A binder for this site on the E9imm peptide from Streptomycetaceae faces a mixed chemical problem. Aromatic and aliphatic side chains lie among several aspartates, across helices and loops, so covering the nonpolar surface also brings the binder close to charged groups that are costly to separate from water.

The target sequence is: MVMAREAAVSMVQRIMDADRVNDAEIDRLLTALGAGLGCPSGYVSDLIFWPKGPSPTAAEVVDQALEYRPFAL

The starting design, a 77-residue minibinder, is: PSIAQRVINLFEKYAADGGPSDTLKIMEELKNNLGLSADEFERTVDEILRENPQLSKRERLRYGLVVRAYKRWMAAQ

Folding the sequences together gives this model.
Amino acid sequence: MVMAREAAVSMVQRIMDADRVNDAEIDRLLTALGAGLGCPSGYVSDLIFWPKGPSPTAAEVVDQALEYRPFAL
Amino acid sequence: PSIAQRVINLFEKYAADGGPSDTLKIMEELKNNLGLSADEFERTVDEILRENPQLSKRERLRYGLVVRAYKRWMAAQ
């Protein structure tokens, strides 16, 4: 992991609190999260906005992103 | 149904049955099933957001994210 877990959780929470960030900042945060967590930025975006079940917490999003396994599938 | 309602129905379909690659699947339907250009889709989303002030901030953000993704994706076609 290239990024501290707590920093990633804070960034996801900022995206979820859409009132405090504009579209350009949201796109930058998603790009940074993808690079820092080792997954595509679209994977993080889908976890946040298209969850399979109930809306996750920011910590749950980060933990799910860290489980990304392109080679196992 | 109107174009706006077809887009709403599409987003609700994927919101109910979420999963990886939902943005790509939505974009494929926008192009292949609804036949919308990026500009037509953007105008449709603007209309949806104007006419539905009850939408949550996350719902509005979600529409905006797909508009930006569709613009990039269609430009690459």

All structures and outcomes here come from computation, and none has been measured in the laboratory. Each trial is compared with the parent, meaning the best design so far, and its replacements are carried forward only if it ranks better.

## Trial 1: Ser21 to His, Arg62 to Pro

Binder Ser21, in a loop, hydrogen bonds through its backbone to target Asp46. Arg62, in helix 4, rests against target Phe49 and Trp50 and bonds to the Phe49 backbone. With histidine and proline in their places, the design ranks worse.

No reliable bound arrangement emerges, so there are no new contacts to inspect. Proline lacks a backbone NH and may disturb helix 4, although its effect cannot be separated from that of the histidine.

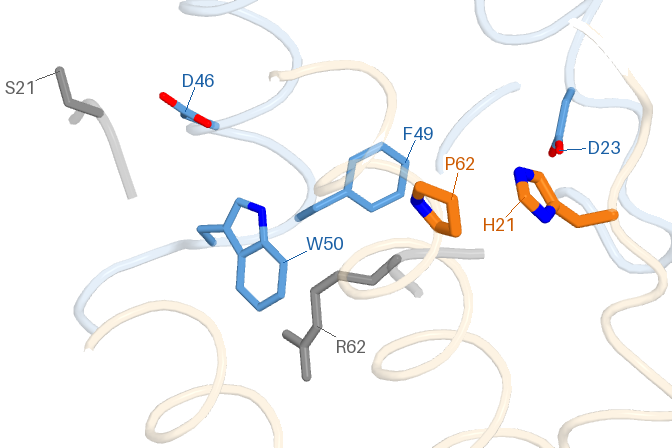
Arg62 to Pro and Ser21 to His, with old side chains gray, new ones orange, and target Asp23, Asp46, Phe49 and Trp50 blue. Dashes in these pictures mark polar contacts in a single prediction; the text counts only contacts that most of the models share.

## Trial 2: Arg62 to Trp, Leu65 to Phe, Arg68 to His

Along binder helix 4, Arg62 touches target Phe49 and Trp50, Leu65 touches Phe49, and Arg68 forms salt bridges with target Asp23 and Asp27. Placing rings at all three positions reduces predicted binding.

The binder's placement becomes uncertain. Crowding around Phe49 and the loss of positive charge near the aspartates are both plausible causes.

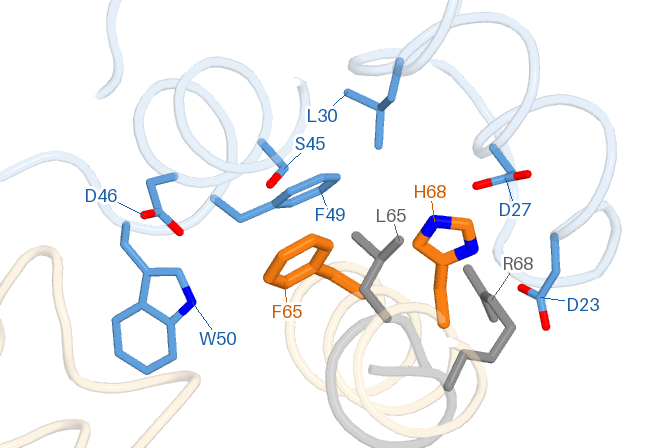
Leu65 to Phe and Arg68 to His, with target residues including Asp23, Asp27, Leu30 and Phe49.

## Trial 3: Leu65 to Tyr

Binder Leu65, which lies against target Phe49, now changes alone. Predicted binding is essentially unchanged, and leucine stays.

The tyrosine keeps Phe49, reaches target Leu30 and hydrogen bonds to target Ser45. Elsewhere, binder Lys57 shifts its packing from target Asp19 to Asp17, binder Thr23 loses its bond to target Asp46, and binder Leu61 leaves target Ile26. The local gains appear to be offset across the interface.

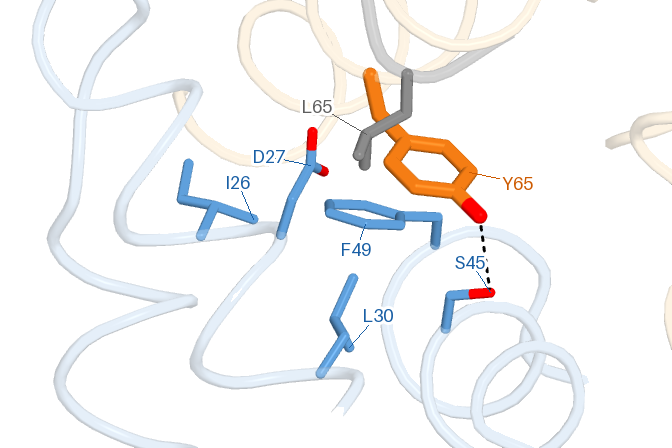
Leu65 to Tyr, with target Ile26, Asp27, Leu30, Ser45 and Phe49.

## Trial 4: Gly18 to Phe

Gly18, in the binder's loop, only grazes target Trp50, Pro51 and Lys52. The phenylalanine variant is a poorer predicted binder.

Its complex is too uncertain to interpret in detail. Glycine allows backbone angles that other residues resist, so it may help shape this loop despite making little contact itself.

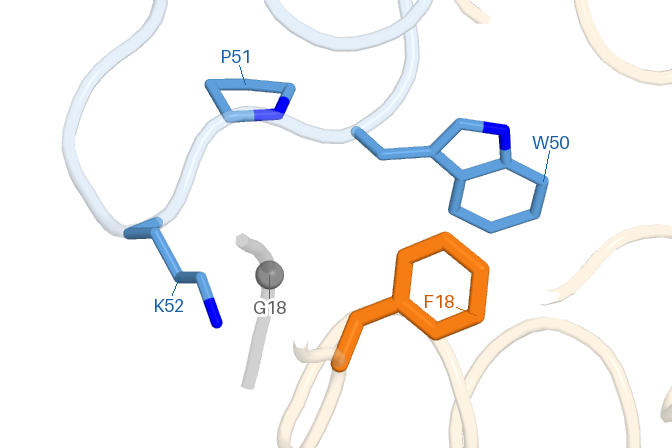
Gly18 to Phe, with target Trp50, Pro51 and Lys52.

## Trial 5: Leu61 to Tyr, Arg62 to Val

In helix 4, binder Leu61 sits against target Ile26 and Phe49, while its neighbor Arg62 spans target Phe49 and Trp50. Replacing both brings a predicted loss.

Again the binder has no well-defined position on the target. Valine cannot supply arginine's hydrogen bond to the Phe49 backbone, and tyrosine may be too large for the leucine's space, but neither is tested alone.

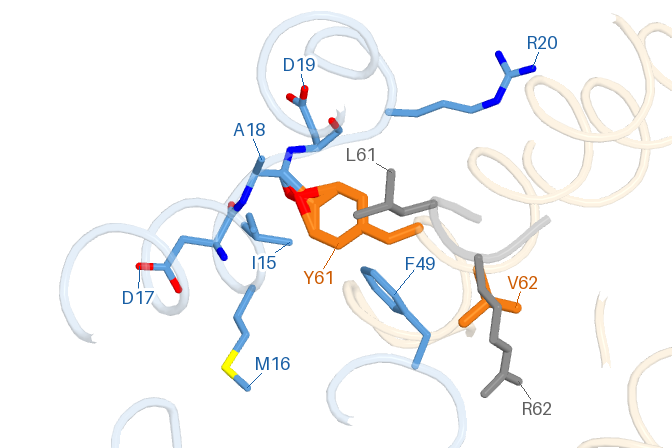
Leu61 to Tyr and Arg62 to Val, with target Ile15 through Arg20 and Phe49.

## Trial 6: Asp22 to Thr

Binder Asp22 begins helix 2 and leans on target Trp50. With threonine here, the modelled interface improves greatly, and this variant becomes the parent.

Thr22 keeps the Trp50 contact and adds a hydrogen bond from its backbone to target Asp46, though binder Lys57 loses its salt bridge to target Asp19. The first turn of a helix has free NH groups that suit a carboxylate. Removing a nearby negative charge probably lets Asp46 settle there, and threonine's small polar side chain may support the local geometry.

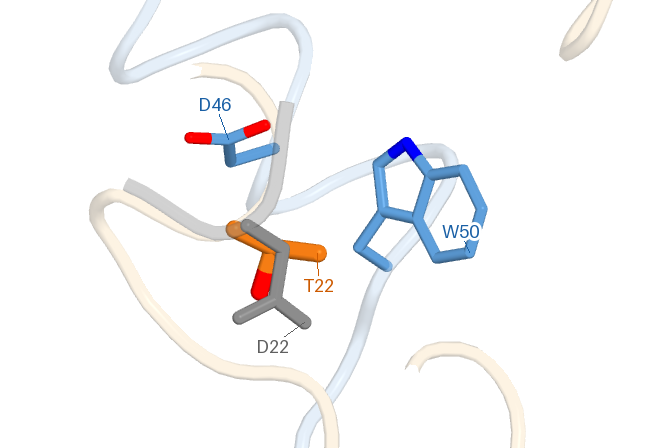
Asp22 to Thr, with target Asp46 and Trp50.

## Trial 7: Pro20 to Met, Thr22 to Val

The binder's loop residue Pro20 touches target Tyr43, and Thr22 engages target Asp46 and Trp50. This pair of replacements ranks far worse.

Met20 still meets Tyr43 and Val22 still meets Trp50, but the backbone bond from position 22 to Asp46 disappears. Valine is neutral and shaped like threonine, so removing the charge does not by itself guarantee that bond. The threonine hydroxyl, the rigidity of proline, or both may hold the backbone in place.

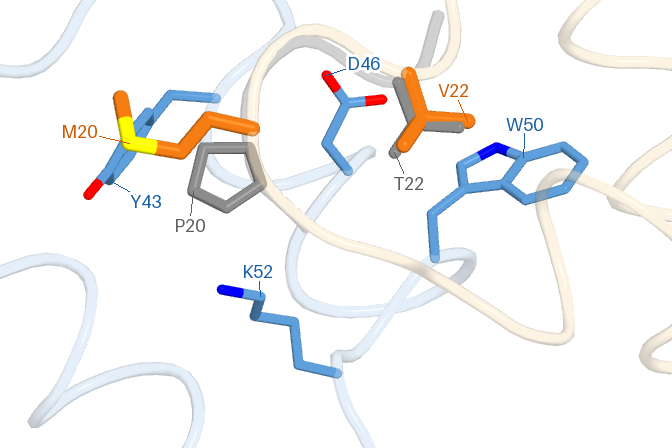
Pro20 to Met and Thr22 to Val, with target Tyr43, Asp46, Trp50 and Lys52.

## Trial 8: Thr23 to His

Binder Thr23, in helix 2, bonds to target Asp46 through both backbone and side chain. The histidine variant ranks about level with the parent and is not kept.

His23 preserves both kinds of bond and also touches target Gly42. Another polar side chain can apparently do the same job, with little benefit from the added reach.

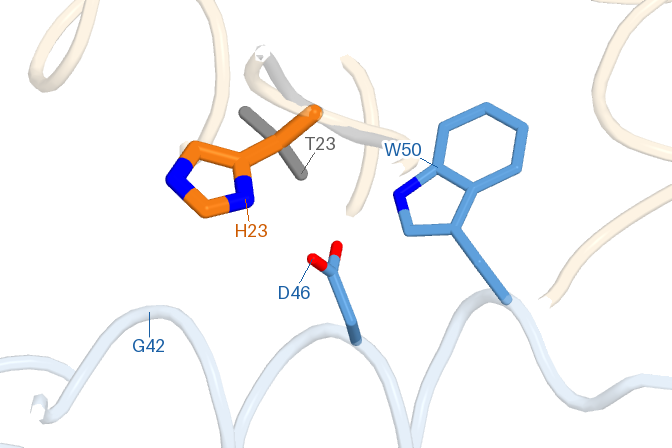
Thr23 to His, with target Gly42, Asp46 and Trp50.

## Trial 9: Asp17 to Ile, Ser21 to Gly, Arg58 to Met

Binder Asp17, in helix 1, brushes target Pro51 and Lys52, and the Ser21 backbone bonds to target Asp46. Arg58, in helix 4, touches target Phe49 and bonds to the backbone of target Ile48. Together the replacements give a predicted gain, and all three pass into the parent.

Ile17 remains peripheral, Gly21 keeps the Asp46 bond, and Met58 retains Phe49 while giving up the Ile48 bond. Binder Ala15 now meets target Trp50. A closer fit around the aromatic residues may explain the gain, but no single replacement can be credited.

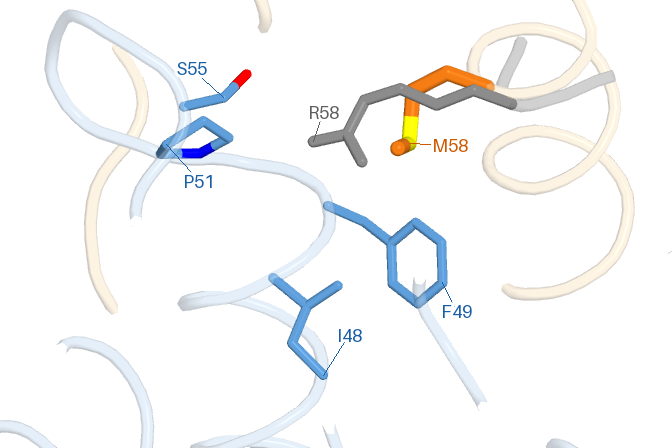
Arg58 to Met, with target Ile48, Phe49, Pro51 and Ser55.

## Trial 10: Gly21 to Lys

Binder Gly21 offers its backbone to target Asp46. Lysine leaves predicted binding much as it was, so glycine remains.

The backbone bond persists, lysine gains no salt bridge, and binder Lys57 loses a bond to the backbone of target Ala18. Position 21 seems to work through its main chain, which would explain its tolerance of such different residues.

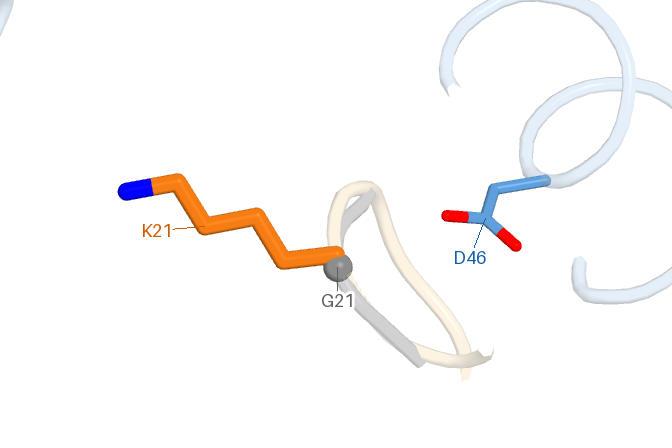
Gly21 to Lys, with target Asp46.

## Trial 11: Ile26 to Val, Arg62 to Lys

Binder Ile26, in helix 2, presses on target Trp50. Arg62 lies across target Phe49 and Trp50 and bonds to the Phe49 backbone. The variant is a better predicted binder and becomes the parent.

Both new residues keep their predecessors' contacts. Elsewhere, binder Pro20 reaches target Leu47, binder Thr23 hydrogen bonds to Trp50, and binder Met58 meets target Ala18, whose backbone loses its bond with binder Lys57. Slightly smaller side chains may let the surfaces settle together, although the share of each replacement is unknown.

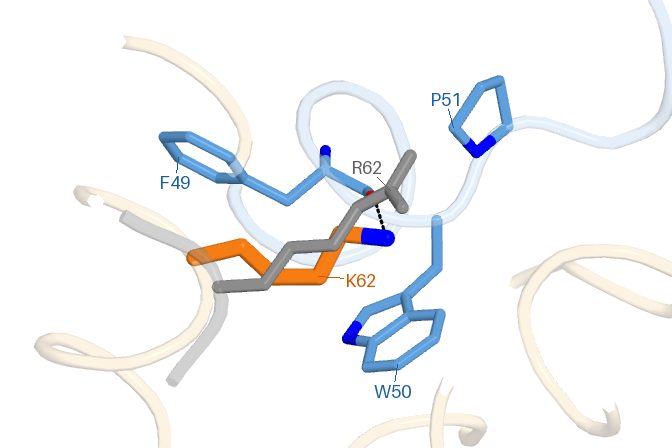
Arg62 to Lys, with target Phe49, Trp50 and Pro51.

## Trial 12: Thr23 to Ser, Lys57 to Ala

Binder Thr23 now bonds to target Asp46 and Trp50, while Lys57, in helix 4, rests on target Ala18 and Asp19. Shortening both makes no appreciable difference to the ranking, and the parent stands.

Ser23 keeps a side-chain bond to Asp46 but loses the backbone bond and the bond to Trp50. Ala57 touches the same residues as lysine, suggesting that the long side chain adds little. The contacts do not explain why the lost bonds cost so little.

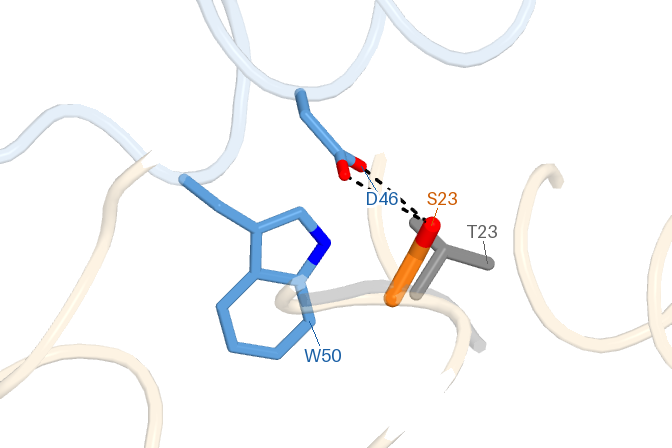
Thr23 to Ser, with target Asp46 and Trp50.

## Trial 13: Ile17 to Glu

Binder Ile17 makes only glancing contact with target Lys52. With glutamate, predicted binding is about the same, and isoleucine is retained.

Glu17 is just as marginal and forms no salt bridge with the lysine. Both side chains probably face mostly water, where their chemistry matters little to the interface.

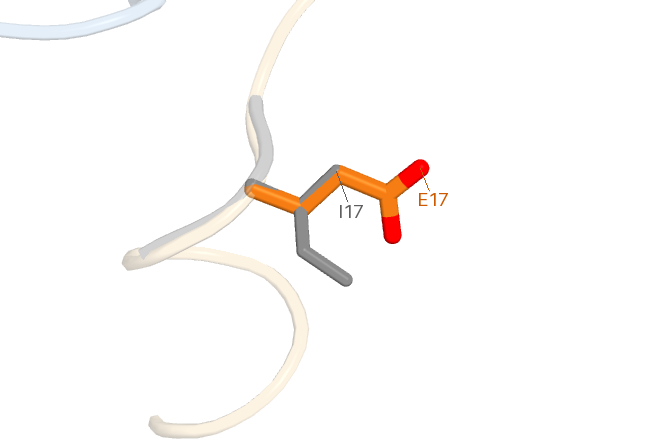
Ile17 to Glu, with no target residue near enough to be drawn.

## Trial 14: Tyr14 to Leu, Gly19 to Arg, Arg68 to Asn

Binder Tyr14, in helix 1, flanks target Trp50, and the loop residue Gly19 bonds to that tryptophan backbone to backbone. Arg68 pairs with target Asp23 and Asp27. After these replacements, the modelled interface deteriorates sharply.

Leu14 scarcely reaches Trp50, though Arg19 keeps the backbone bond. Asn68 touches and hydrogen bonds to Asp23, but its position loses the salt bridges. Binder Arg72 picks up Asp27, and binder Met58 leaves target Ala18. Thinner cover on Trp50 and weaker charge pairing are likely contributors, and replacing glycine may also strain the loop.

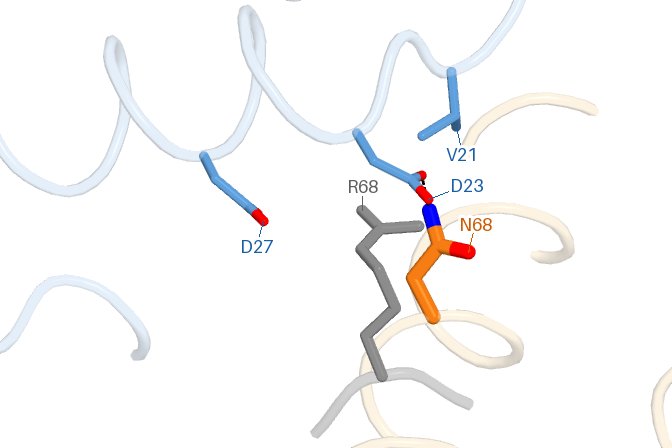
Arg68 to Asn, with target Val21, Asp23 and Asp27.

## Trial 15: Gly21 to Ala, Leu65 to Arg, Arg68 to Glu

In the parent, Gly21 bonds to target Asp46, Leu65 covers target Leu30 and Phe49, and Arg68 bridges target Asp23 and Asp27. The result of changing all three is a predicted loss.

Ala21 keeps the backbone bond. Arg65 touches target Ile26 and Phe49 and pairs with Asp27, while Glu68 finds no lasting partner. Binder Pro20 and Met58 also lose target Leu47 and Ala18, respectively. The aspartates probably repel the glutamate, and the relocated arginine does not appear to compensate.

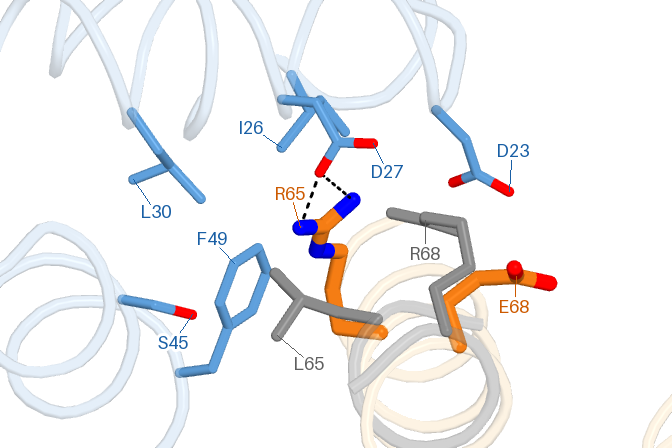
Leu65 to Arg and Arg68 to Glu, with target residues including Asp23, Ile26, Asp27 and Phe49.

## Trial 16: Tyr14 to Trp

Binder Tyr14 sets its ring against target Trp50. Tryptophan gives neither a clear predicted gain nor a loss, so tyrosine stays.

Trp14 makes the same contact. Either aromatic side chain seems able to cover this part of the target, with no evident reward for extra size.

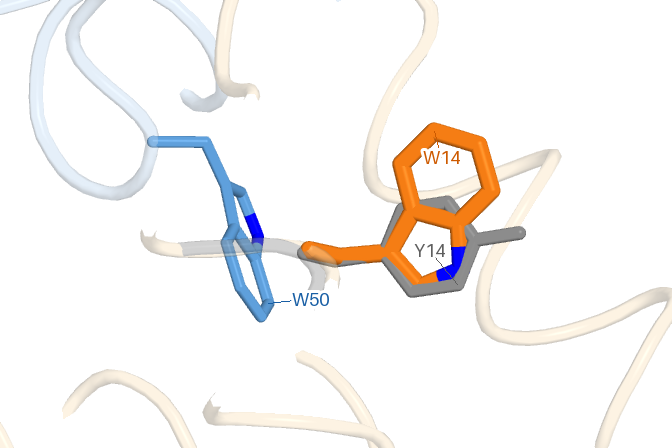
Tyr14 to Trp, with target Trp50.

## The resulting design

The best design overall is the variant from trial 11, which ranks far better than the start. It carries Asp17 to Ile, Ser21 to Gly, Asp22 to Thr, Ile26 to Val, Arg58 to Met and Arg62 to Lys, and its interface is predicted with confidence.

Its sequence is: PSIAQRVINLFEKYAAIGGPGTTLKVMEELKNNLGLSADEFERTVDEILRENPQLSKMERLKYGLVVRAYKRWMAAQ

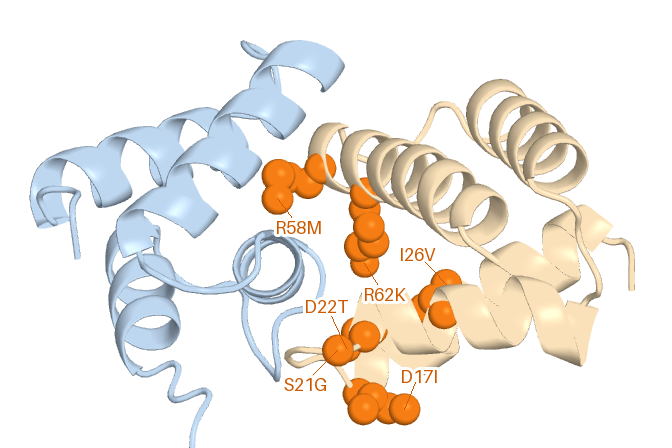
The whole final complex, with the target pale blue, the binder pale orange, and side chains that differ from the start as orange spheres.

The predictions favor a binder that closely surrounds target Trp50 and Phe49. Around Trp50, that means binder Phe11, an aromatic residue at position 14, and compact Ala15, Thr22 and Val26, with Gly19 supplying a backbone hydrogen bond. Binder Met58, Leu61 and Leu65 give Phe49 a nonpolar cover. Position 62 suits a long, flexible hydrogen-bond donor such as lysine, which touches both rings and reaches the Phe49 backbone.

For the target's acidic groups, the predictions favor complementary polar partners. Target Asp46 takes hydrogen bonds from the binder backbone at positions 21 to 23, with threonine preferred at 22 and a hydrogen-bonding side chain at 23. Target Asp23 and Asp27 are best matched by arginine at binder position 68. Binder positions 17, 21 and 57 allow some freedom.

The clearest things to avoid in the modelled binder are aspartate at 22 and a bulky ring in place of Gly18. On the less direct evidence of combined replacements, the predictions also disfavor losing Pro20 and Thr22 together, removing the ring at 14, placing proline, valine or tryptophan at 62, and removing or reversing the positive charge at 68.